The target is the Lmo2424 protein from the bacterium Listeria; the chain modelled here may be only one domain of it.

Target sequence: MRTAQKKGEDFVVFFFTPMCGSCQIASRLVDVVIEADGIQTEVAKVNLNYVPDIAQSLEITSVPALVKFKNGQPADLSYQLHDATAIFEFLYSE

The binder is an antibody Fv, a heavy and a light variable domain, and residues are numbered sequentially along each chain.

Starting binder, heavy then light chain: VH: EVQLVESGGGVVQPGGSLRLSCVASGFTFSKFHMNWVRQAPGKGLEWVAFVSSDGSEKYYAESVRGRFTISRDDSKNTVFLQMDSLRPEDTAIYYCAKSILTRRRGVITNAILHWGQGTLVTVSS VL: QSALTQPASVSGSPGQSITISCTGTTSDIGGYTFVSWYQQHPGKAPKAIIFDRLILDSGISNRFSGSKFGNTASLTISGLQAEDEADYYCAADASNSPALFGGGTKVTVL

A model of the two together, with the target as the first chain:
Amino acid sequence: MRTAQKKGEDFVVFFFTPMCGSCQIASRLVDVVIEADGIQTEVAKVNLNYVPDIAQSLEITSVPALVKFKNGQPADLSYQLHDATAIFEFLYSE
Amino acid sequence: EVQLVESGGGVVQPGGSLRLSCVASGFTFSKFHMNWVRQAPGKGLEWVAFVSSDGSEKYYAESVRGRFTISRDDSKNTVFLQMDSLRPEDTAIYYCAKSILTRRRGVITNAILHWGQGTLVTVSS
Amino acid sequence: QSALTQPASVSGSPGQSITISCTGTTSDIGGYTFVSWYQQHPGKAPKAIIFDRLILDSGISNRFSGSKFGNTASLTISGLQAEDEADYYCAADASNSPALFGGGTKVTVL
């Protein structure tokens, strides 16, 4: 995640914590959606407990969360990870 | 909230025609593929037709090929099923369904994510 | 051209686990094909519950799980509850159809 930021890449991060039931469901939905046609975005899964400095700088207030990076910079944030439709729309690039 | 609302069902004689509509809301319609799936009374589910998100690809079940036409109007968030030359065996509840296509090592699979409540078509003399 | 094969019915008591099988050919279920599962309560529309062994909707209980071995996919419902009484359909792609459904399985909670 930090290496991709330094290189100015486009990517998405899925933030979770291990004791989060809704994170487990959202993580499974991401696994389905990244296989979909129209999704070319790389998604990394990051345990938020290991990156509290990143959580603060990105102003992440809840998990699960998706954060989109463009040119290594945060560009969008979503907490709407309750179904595959919402995740697909967030990851879809036009 | 995702909603798919079908309409246009009714009673028609064999050889007749009907046009079904499905109005979508709660998602970006142009990003999703659309399907019609039917269920005869007391029977299982049968896929009927598919149209890709950009409208470029259309597929039909062999039982309806040449008689049914799927189309979409993204400006109205609506998918249609034109049903011509209707037969008694076309009697069913017709569901509108939205999907995405997934790919794993070259294998493409249609993942249906949401279904409408259905509209009843009855073909009888 | 053949439907996916499911048992016509499966029953269990509250709190028990049940498994619904879905069998096809290698081209239907084998290899890298995803199998999906749909739940339909009487008089209601189908609802997607599982795609490829994974829960599709945050409203679906963790009691539902999917698996696949060879040409057979399985849906397991653990901790069976009265509201699980419904018809269950598997689906996979076939060579000429974006969705080939099984015949459906009626789950009865005793």

The site combines helical residues (Ile25, Arg28, Leu29, Val32, Glu35, Thr85, Phe88 and Glu89) with loop residues (Ala36, Asp37, His82, Asp83, Ala84, Tyr92 and Glu94). It is largely acidic, with nonpolar patches between the charges. The structures and the outcomes below are all computed, not measured; they are plausible predictions that no experiment has checked.

Step 1 places isoleucine in place of Phe27 in the first heavy-chain loop, CDR-H1. The model finds no settled placement for the starting binder, so no contact can be assigned to the phenylalanine. With this edit, the predicted affinity of the binder for the target falls, and the starting design remains the baseline. The variant has no settled placement either. Isoleucine is nonpolar but lacks the aromatic ring, which may matter, though no contact shows it.

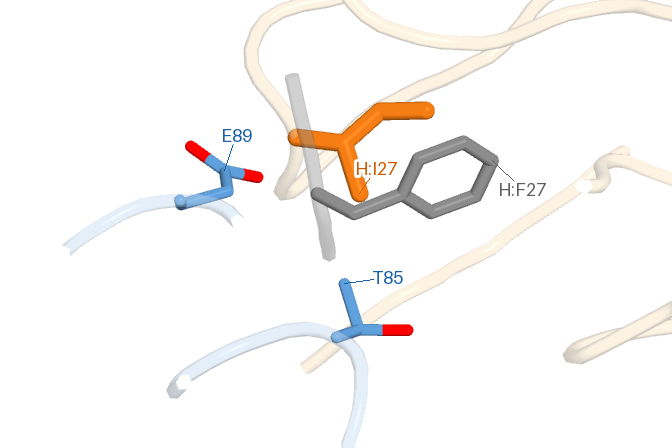
Isoleucine (orange) in place of heavy Phe27 (gray), with target Thr85 and Glu89 in blue. Only one of the repeated predictions is pictured each time, with dashes for its possible hydrogen bonds; the text goes by what most predictions agree on, which may be fewer bonds.

Step 2 turns to another CDR-H1 residue, with serine in place of heavy Lys31. The lysine's contacts are likewise undefined in the baseline. The predicted outcome for binding is a decline, and the edit is dropped. The serine variant is also without a reliable placement. Serine removes a positive charge that could suit an acidic site, a plausible but unproven reason.

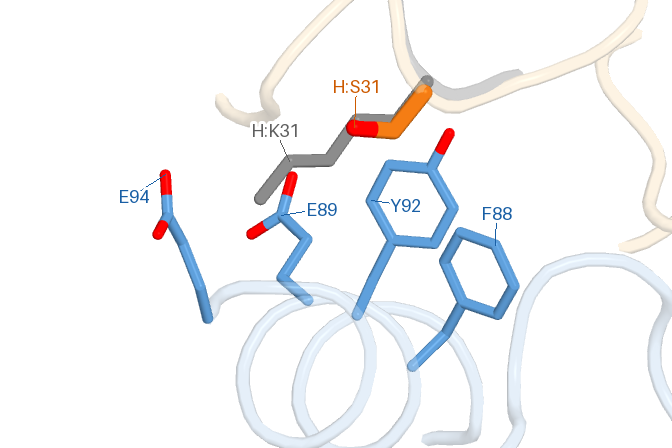
Serine in place of heavy Lys31, near target Phe88, Glu89, Tyr92 and Glu94.

Step 3 puts arginine in place of heavy Leu101 in CDR-H3, the long third heavy-chain loop. No contact can be assigned to the leucine. Engineered into the baseline, the mutation is predicted to tighten binding to the target, and it is carried forward. The binder now settles on the site: Arg101 forms a salt bridge with target Asp37, and the two backbones share a hydrogen bond. The likely gain is a positive charge opposite an acid, which leucine cannot offer.

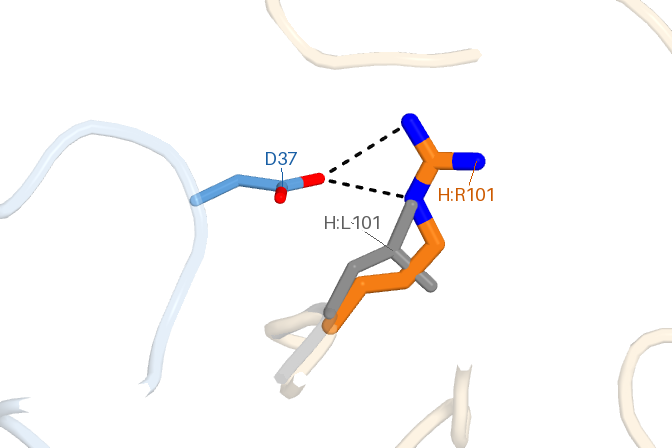
Arginine in place of heavy Leu101, beside target Asp37.

Step 4 makes two CDR-H1 edits together: leucine in place of heavy Phe27 and arginine in place of heavy Thr28. In the baseline Phe27 only grazes target Thr85 and Glu89, while Thr28 hydrogen-bonds to Glu89 through both its backbone and its side chain. With this pair, the modelled affinity falls sharply, and the baseline stands. The settled placement is lost. Charge alone does not explain this, since arginine should tolerate a nearby glutamate; the larger side chain may fit poorly, but the two edits cannot be separated.

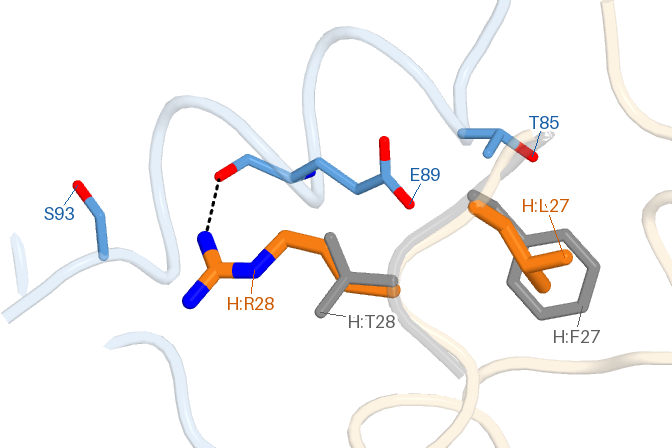
Leucine in place of heavy Phe27 and arginine in place of heavy Thr28, with target Thr85, Glu89 and Ser93.

Step 5 tests glycine in place of heavy Phe32, also in CDR-H1. The phenylalanine packs against target Thr85, Phe88 and Glu89. The outcome for binding is a large predicted decline, and the edit is not kept. No settled placement remains. Glycine has no side chain to fill the space of the aromatic ring, which probably accounts for much of the loss.

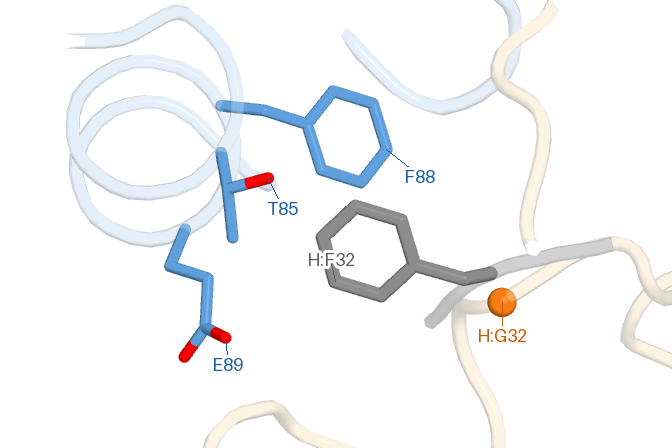
Glycine in place of heavy Phe32, laid onto the earlier design's placement, near target Thr85, Phe88 and Glu89.

Step 6 changes two light-chain residues: arginine in place of Gly31 in CDR-L1 and methionine in place of Pro98 in CDR-L3. Neither original residue holds a steady contact with the target. Engineered into the baseline, the pair is predicted to tighten binding, and both edits are carried forward. The new residues make no steady contact either, so the contacts leave the gain unexplained and do not show which edit matters.

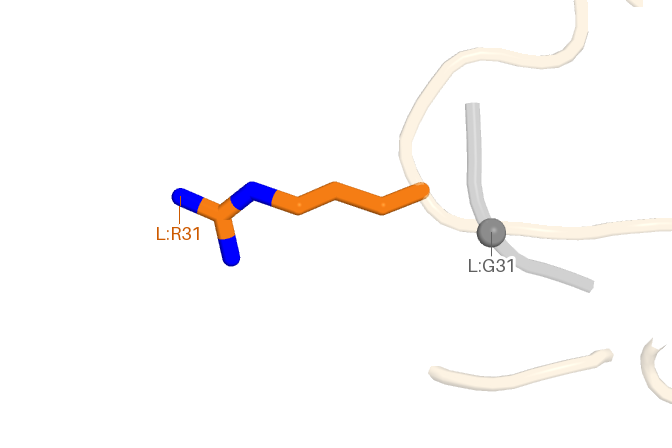
Arginine in place of light Gly31, with no target residue close enough to be drawn.

Step 7 combines proline in place of heavy Phe32 with serine in place of light Asp57 in CDR-L2. Phe32 still packs on target Thr85, Phe88 and Glu89; Asp57 packs on Asp83. With both edits, the predicted affinity drops by a large margin, and neither is kept. The placement is lost again. As with glycine, proline lacks the aromatic ring, a likely contributor, although the share due to serine is unknown.

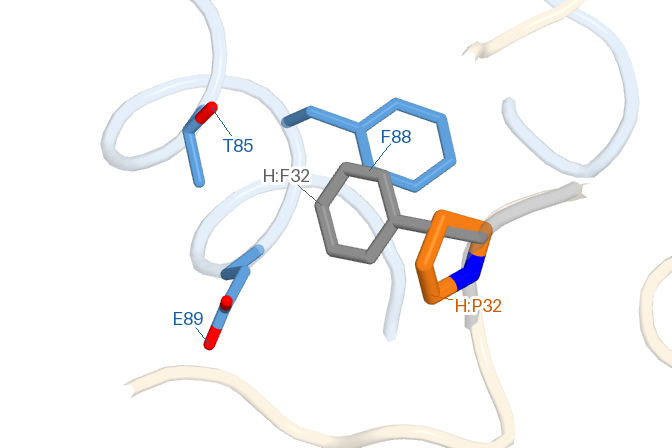
Proline in place of heavy Phe32, laid onto the earlier design's placement, near target Thr85, Phe88 and Glu89.

Step 8 replaces two CDR-H3 arginines, with glycine in place of heavy Arg101 and alanine in place of heavy Arg104. Arg101 holds its salt bridge and backbone hydrogen bond with target Asp37, and Arg104 forms a salt bridge with Glu35. The modelled outcome is a severe decline, and the baseline is unchanged. Neither new residue has a defined contact, as the binder no longer settles. Removing two positive charges that face acids is the probable cause, without showing which counts more.

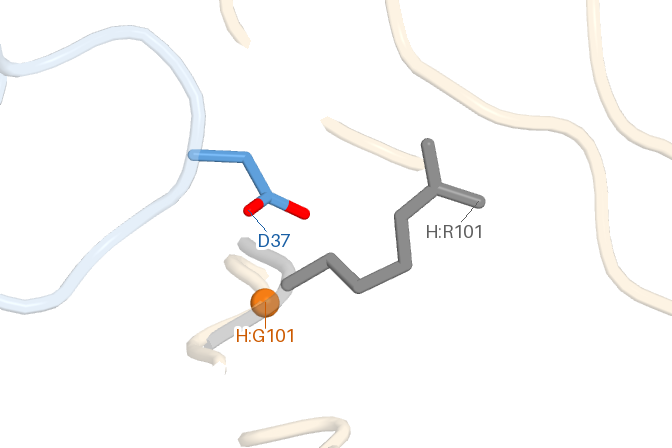
Glycine in place of heavy Arg101, beside target Asp37.

Step 9 pairs asparagine in place of heavy Thr28 with tyrosine in place of light Asp57. Thr28 makes its two hydrogen bonds to target Glu89, and Asp57 packs on Asp83. Engineered into the baseline, the pair is predicted to loosen binding, and it is set aside. Asn28 keeps only the backbone hydrogen bond to Glu89, Tyr57 just brushes His82, and heavy Lys31 loses its hydrogen bond to the backbone of Glu89. This weaker polar grip on Glu89 probably contributes.

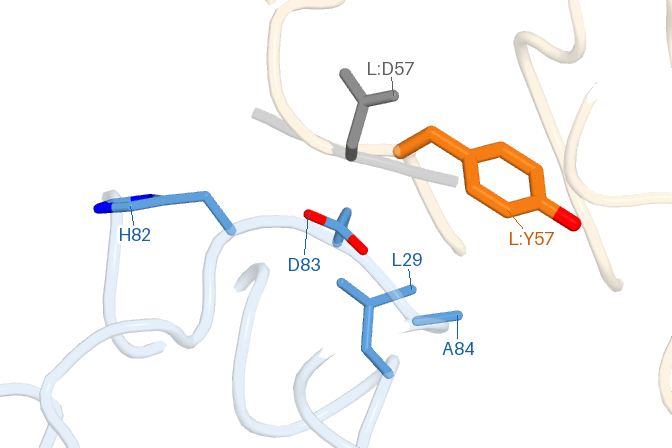
Tyrosine in place of light Asp57, near target Leu29, His82, Asp83 and Ala84.

Step 10 introduces tyrosine in place of heavy His114 in CDR-H3 and lysine in place of light Leu56 in CDR-L2. His114 lightly touches target Thr85, and Leu56 shares a backbone-to-backbone hydrogen bond with Ala84. With these edits, the affinity is predicted to fall, so the baseline stays. Tyr114 has no steady contact, and Lys56 loses the hydrogen bond for a slight touch on Leu29. Heavy Lys98 now packs on Thr85 and light Phe34 on Val32, but heavy Lys31 again loses its bond to the backbone of Glu89. The lost hydrogen bonds may outweigh the added packing.

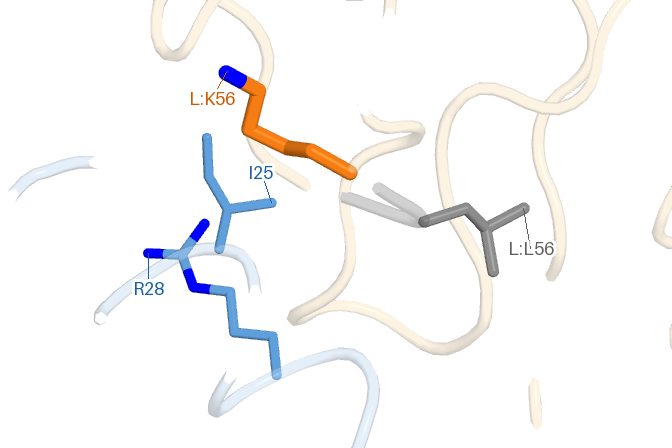
Lysine in place of light Leu56, with the old binder laid onto the new placement, near target Ile25 and Arg28.

Step 11 places leucine in place of heavy Ala111 in CDR-H3. The alanine has no steady contact with the target. The predicted outcome is an improvement, and Leu111 joins the baseline. It lightly touches target Val32. Elsewhere, heavy Lys31 gains a salt bridge with Glu89 and heavy Arg104 packs on Glu35, while heavy Thr102 leaves Glu35 and Ala36; light Asp57 now sits close to the like charge of Asp83. A larger nonpolar side chain near valine is a reasonable, partial explanation.

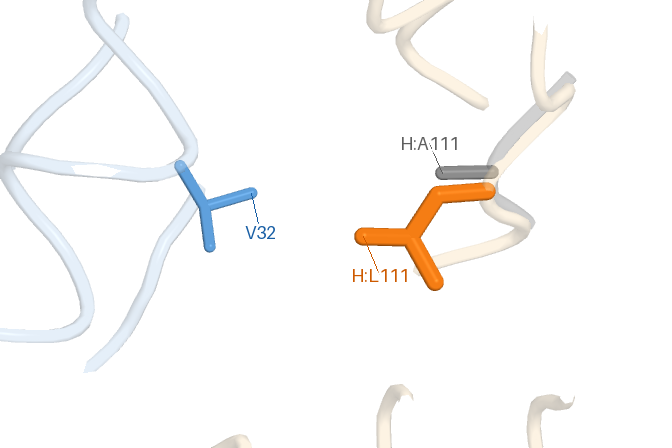
Leucine in place of heavy Ala111, beside target Val32.

Step 12 tries proline in place of light Asp57. The aspartate packs on target Asp83 despite their matching negative charges. Engineered into the baseline, the mutation is predicted to loosen binding, and it is not retained. Pro57 packs on His82 instead. Heavy Lys98 gains packing on Thr85, and heavy Thr102 returns to Glu35 and Ala36, but the side chains of heavy Thr28 and Lys31 lose their bonds to Glu89. Those polar losses plausibly outweigh any relief from removing the like charge.

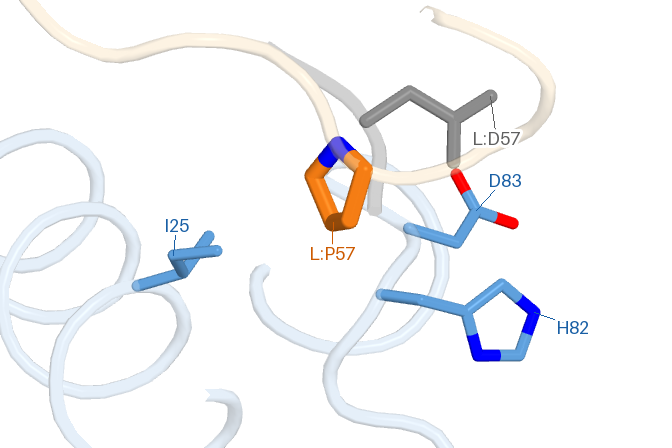
Proline in place of light Asp57, near target Ile25, His82 and Asp83.

Step 13 joins tryptophan in place of heavy Phe32 with lysine in place of heavy Arg104. Phe32 packs on target Thr85, Phe88 and Glu89, while Arg104 packs on Glu35 and forms a salt bridge with it. With both edits, the predicted affinity rises, and both are carried forward. Trp32 packs on Thr85 and Phe88 and hydrogen-bonds to Glu89; Lys104 has no steady contact. Heavy Lys31 now packs on Phe88, His33 on Asp37 and Thr102 on Val32, though heavy Arg103 loses a salt bridge with Asp37. Tryptophan's large, aromatic and partly polar side chain probably helps, but its effect is not isolated.

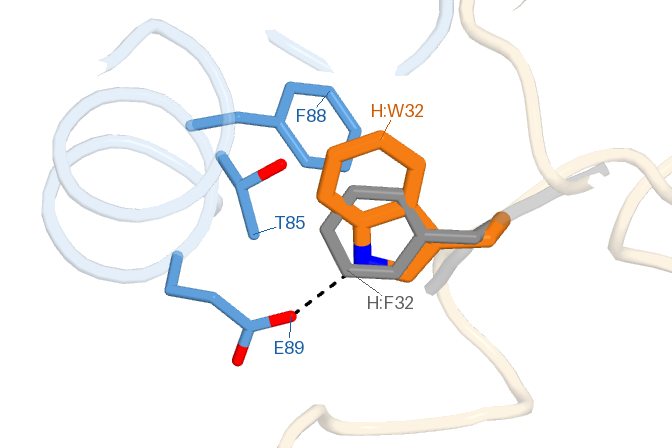
Tryptophan in place of heavy Phe32, near target Thr85, Phe88 and Glu89.

Step 14 repeats proline in place of light Asp57, now beside Trp32 and Lys104. The aspartate again packs near the like-charged target Asp83. The outcome for binding is another predicted decline, and Asp57 stays. Pro57 packs on Leu29 and His82. Heavy Thr102 gains packing on Glu35 and Ala36 but loses its side-chain bond to the backbone of Val32, and light Phe34 gains Val32. Heavy Lys31 loses its packing on Phe88 and its salt bridge with Glu89. As before, weaker contact with Glu89 is a likely factor.

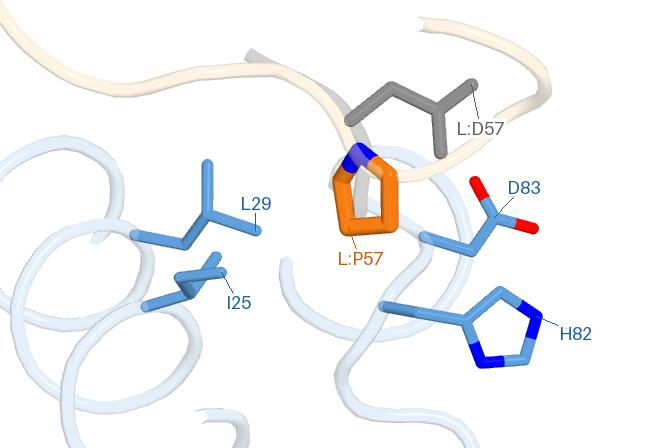
Proline in place of light Asp57, near target Ile25, Leu29, His82 and Asp83.

Step 15 sets leucine in place of heavy Lys98 in CDR-H3 and methionine in place of light Leu54 in CDR-L2. Lys98 hydrogen-bonds to target Thr85; Leu54 packs on Arg28, Leu29 and Val32. Engineered into the baseline, the pair is predicted to loosen binding, and it is discarded. Leu98 has no steady contact, and Met54 keeps only Arg28. Light Leu56 gains a backbone hydrogen bond with Ala84, but heavy His33 loses its hydrogen bond to Asp37, and both His33 and Arg101 lose packing there. Nonpolar leucine cannot replace the lysine's hydrogen bond, one probable part of the loss.

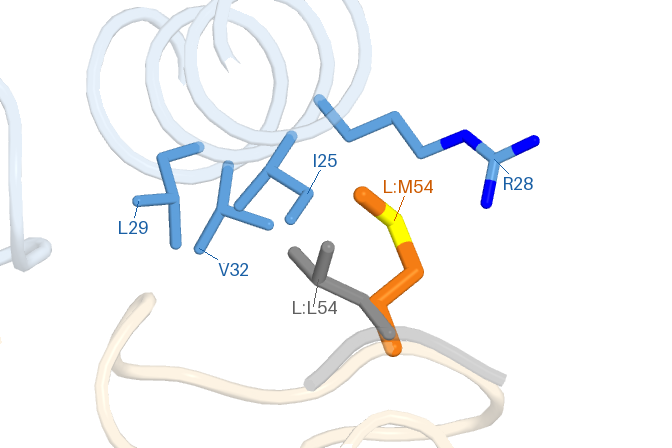
Methionine in place of light Leu54, near target Ile25, Arg28, Leu29 and Val32.

Step 16 substitutes serine in place of light Asp93 in CDR-L3. The aspartate has no steady contact with the target. With this edit, the predicted affinity stays about where it was, and the baseline is kept. Ser93 makes no steady contact either, which fits a position that seems to lie outside the interface.

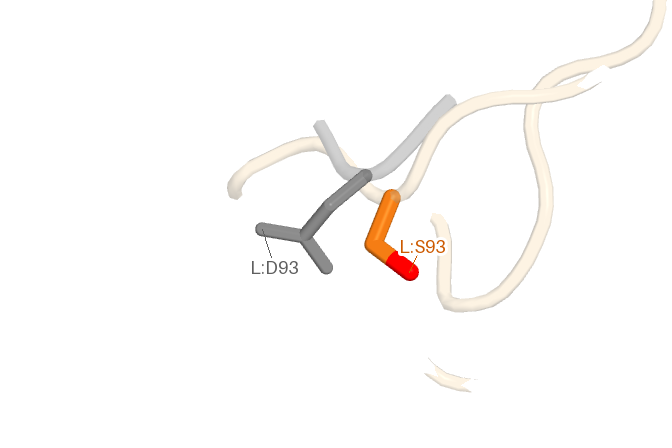
Serine in place of light Asp93, with no target residue close enough to be drawn.

Step 17 puts proline in place of light Ile55 in CDR-L2. The isoleucine lightly touches target Leu29. The modelled outcome is a decline, and the edit is rejected. Pro55 keeps the same light touch, so the direct contact does not explain the result. Elsewhere, heavy His33 loses packing on Asp37, and heavy Thr102 loses both its packing on Val32 and its hydrogen bond to that residue's backbone; these losses may account for it.

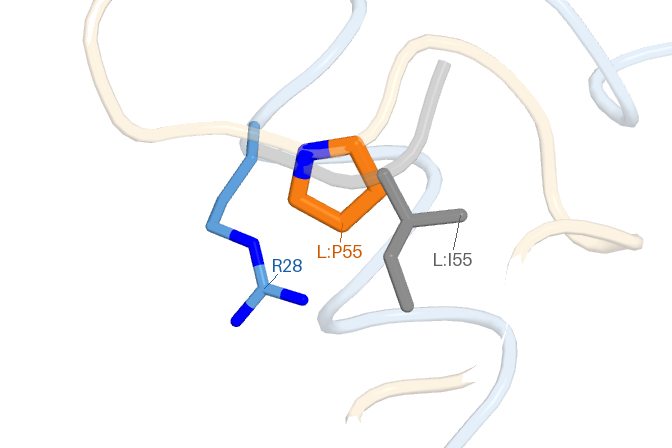
Proline in place of light Ile55, near target Arg28.

Step 18 combines tryptophan in place of heavy Arg103 in CDR-H3 with aspartate in place of light Ser58 in CDR-L2. Arg103 shares a backbone-to-backbone hydrogen bond with target Glu35. Ser58 packs on His82 and bonds to its backbone through both its own backbone and its side chain. Engineered into the baseline, the pair is predicted to loosen binding greatly, and neither edit is adopted. Both backbone-to-backbone bonds survive, and Asp58 packs on Ile25 and His82, but the side-chain bond of Ser58 is gone, as is heavy His33's packing on Asp37. Both edits make the binder more negative against a largely acidic site, a likely but unseparated cause.

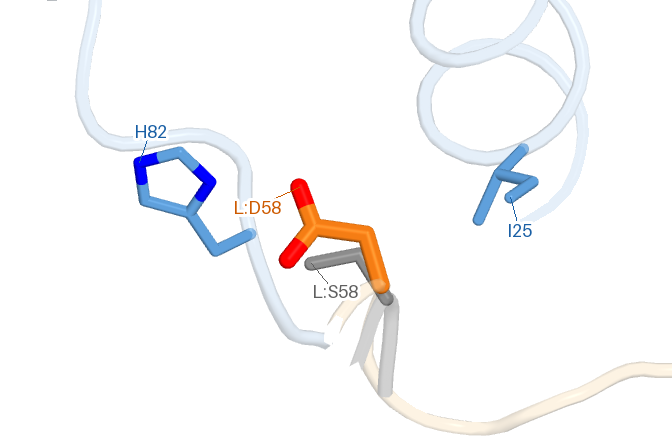
Aspartate in place of light Ser58, near target Ile25 and His82.

The best design overall is therefore the one from step 13. It carries Trp32, Arg101, Lys104 and Leu111 in the heavy chain and Arg31 and Met98 in the light chain. It is predicted to bind far better than the starting design, and its modelled placement is confident.

Best binder, heavy then light chain: VH: EVQLVESGGGVVQPGGSLRLSCVASGFTFSKWHMNWVRQAPGKGLEWVAFVSSDGSEKYYAESVRGRFTISRDDSKNTVFLQMDSLRPEDTAIYYCAKSIRTRKRGVITNLILHWGQGTLVTVSS VL: QSALTQPASVSGSPGQSITISCTGTTSDIGRYTFVSWYQQHPGKAPKAIIFDRLILDSGISNRFSGSKFGNTASLTISGLQAEDEADYYCAADASNSMALFGGGTKVTVL

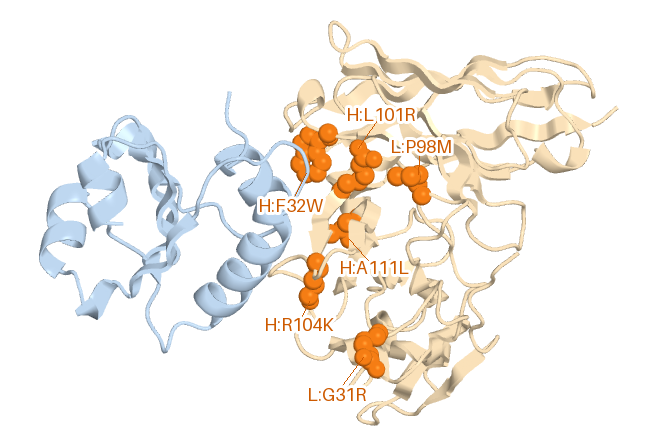
The whole complex, with the target in pale blue, the binder in pale orange and the side chains changed from the start as orange spheres.

Taken together, the predictions favor a binder that meets this target's acids with positive or hydrogen-bonding side chains and its nonpolar patches with large ones. At heavy 101, arginine suits Asp37. At heavy 31, lysine reaches Glu89 and Phe88, and serine is disfavored. Heavy 32 calls for a large aromatic residue against Thr85 and Phe88: glycine fails clearly, proline fails alongside another edit, and tryptophan appears in the best design, though it arrives with Lys104. Threonine at heavy 28 bonds well to Glu89, and both replacements, each tested in a pair, do worse.

In the light chain, aspartate at 57 is favored over proline in two backgrounds, despite its closeness to Asp83; serine and tyrosine there also accompany declines, but only in pairs. Leucine at 54 and serine at 58 make useful contacts, with less certain support because their replacements were also paired. Arg104 seems dispensable when lysine replaces it beside Trp32, whereas losing it together with Arg101 is costly. The predictions advise against stripping positive charge from the heavy-chain loops, adding negative charge near His82, or shrinking the aromatic residue at heavy 32. The gains from Arg31 and Met98 in the light chain remain unexplained, and offer no general rule.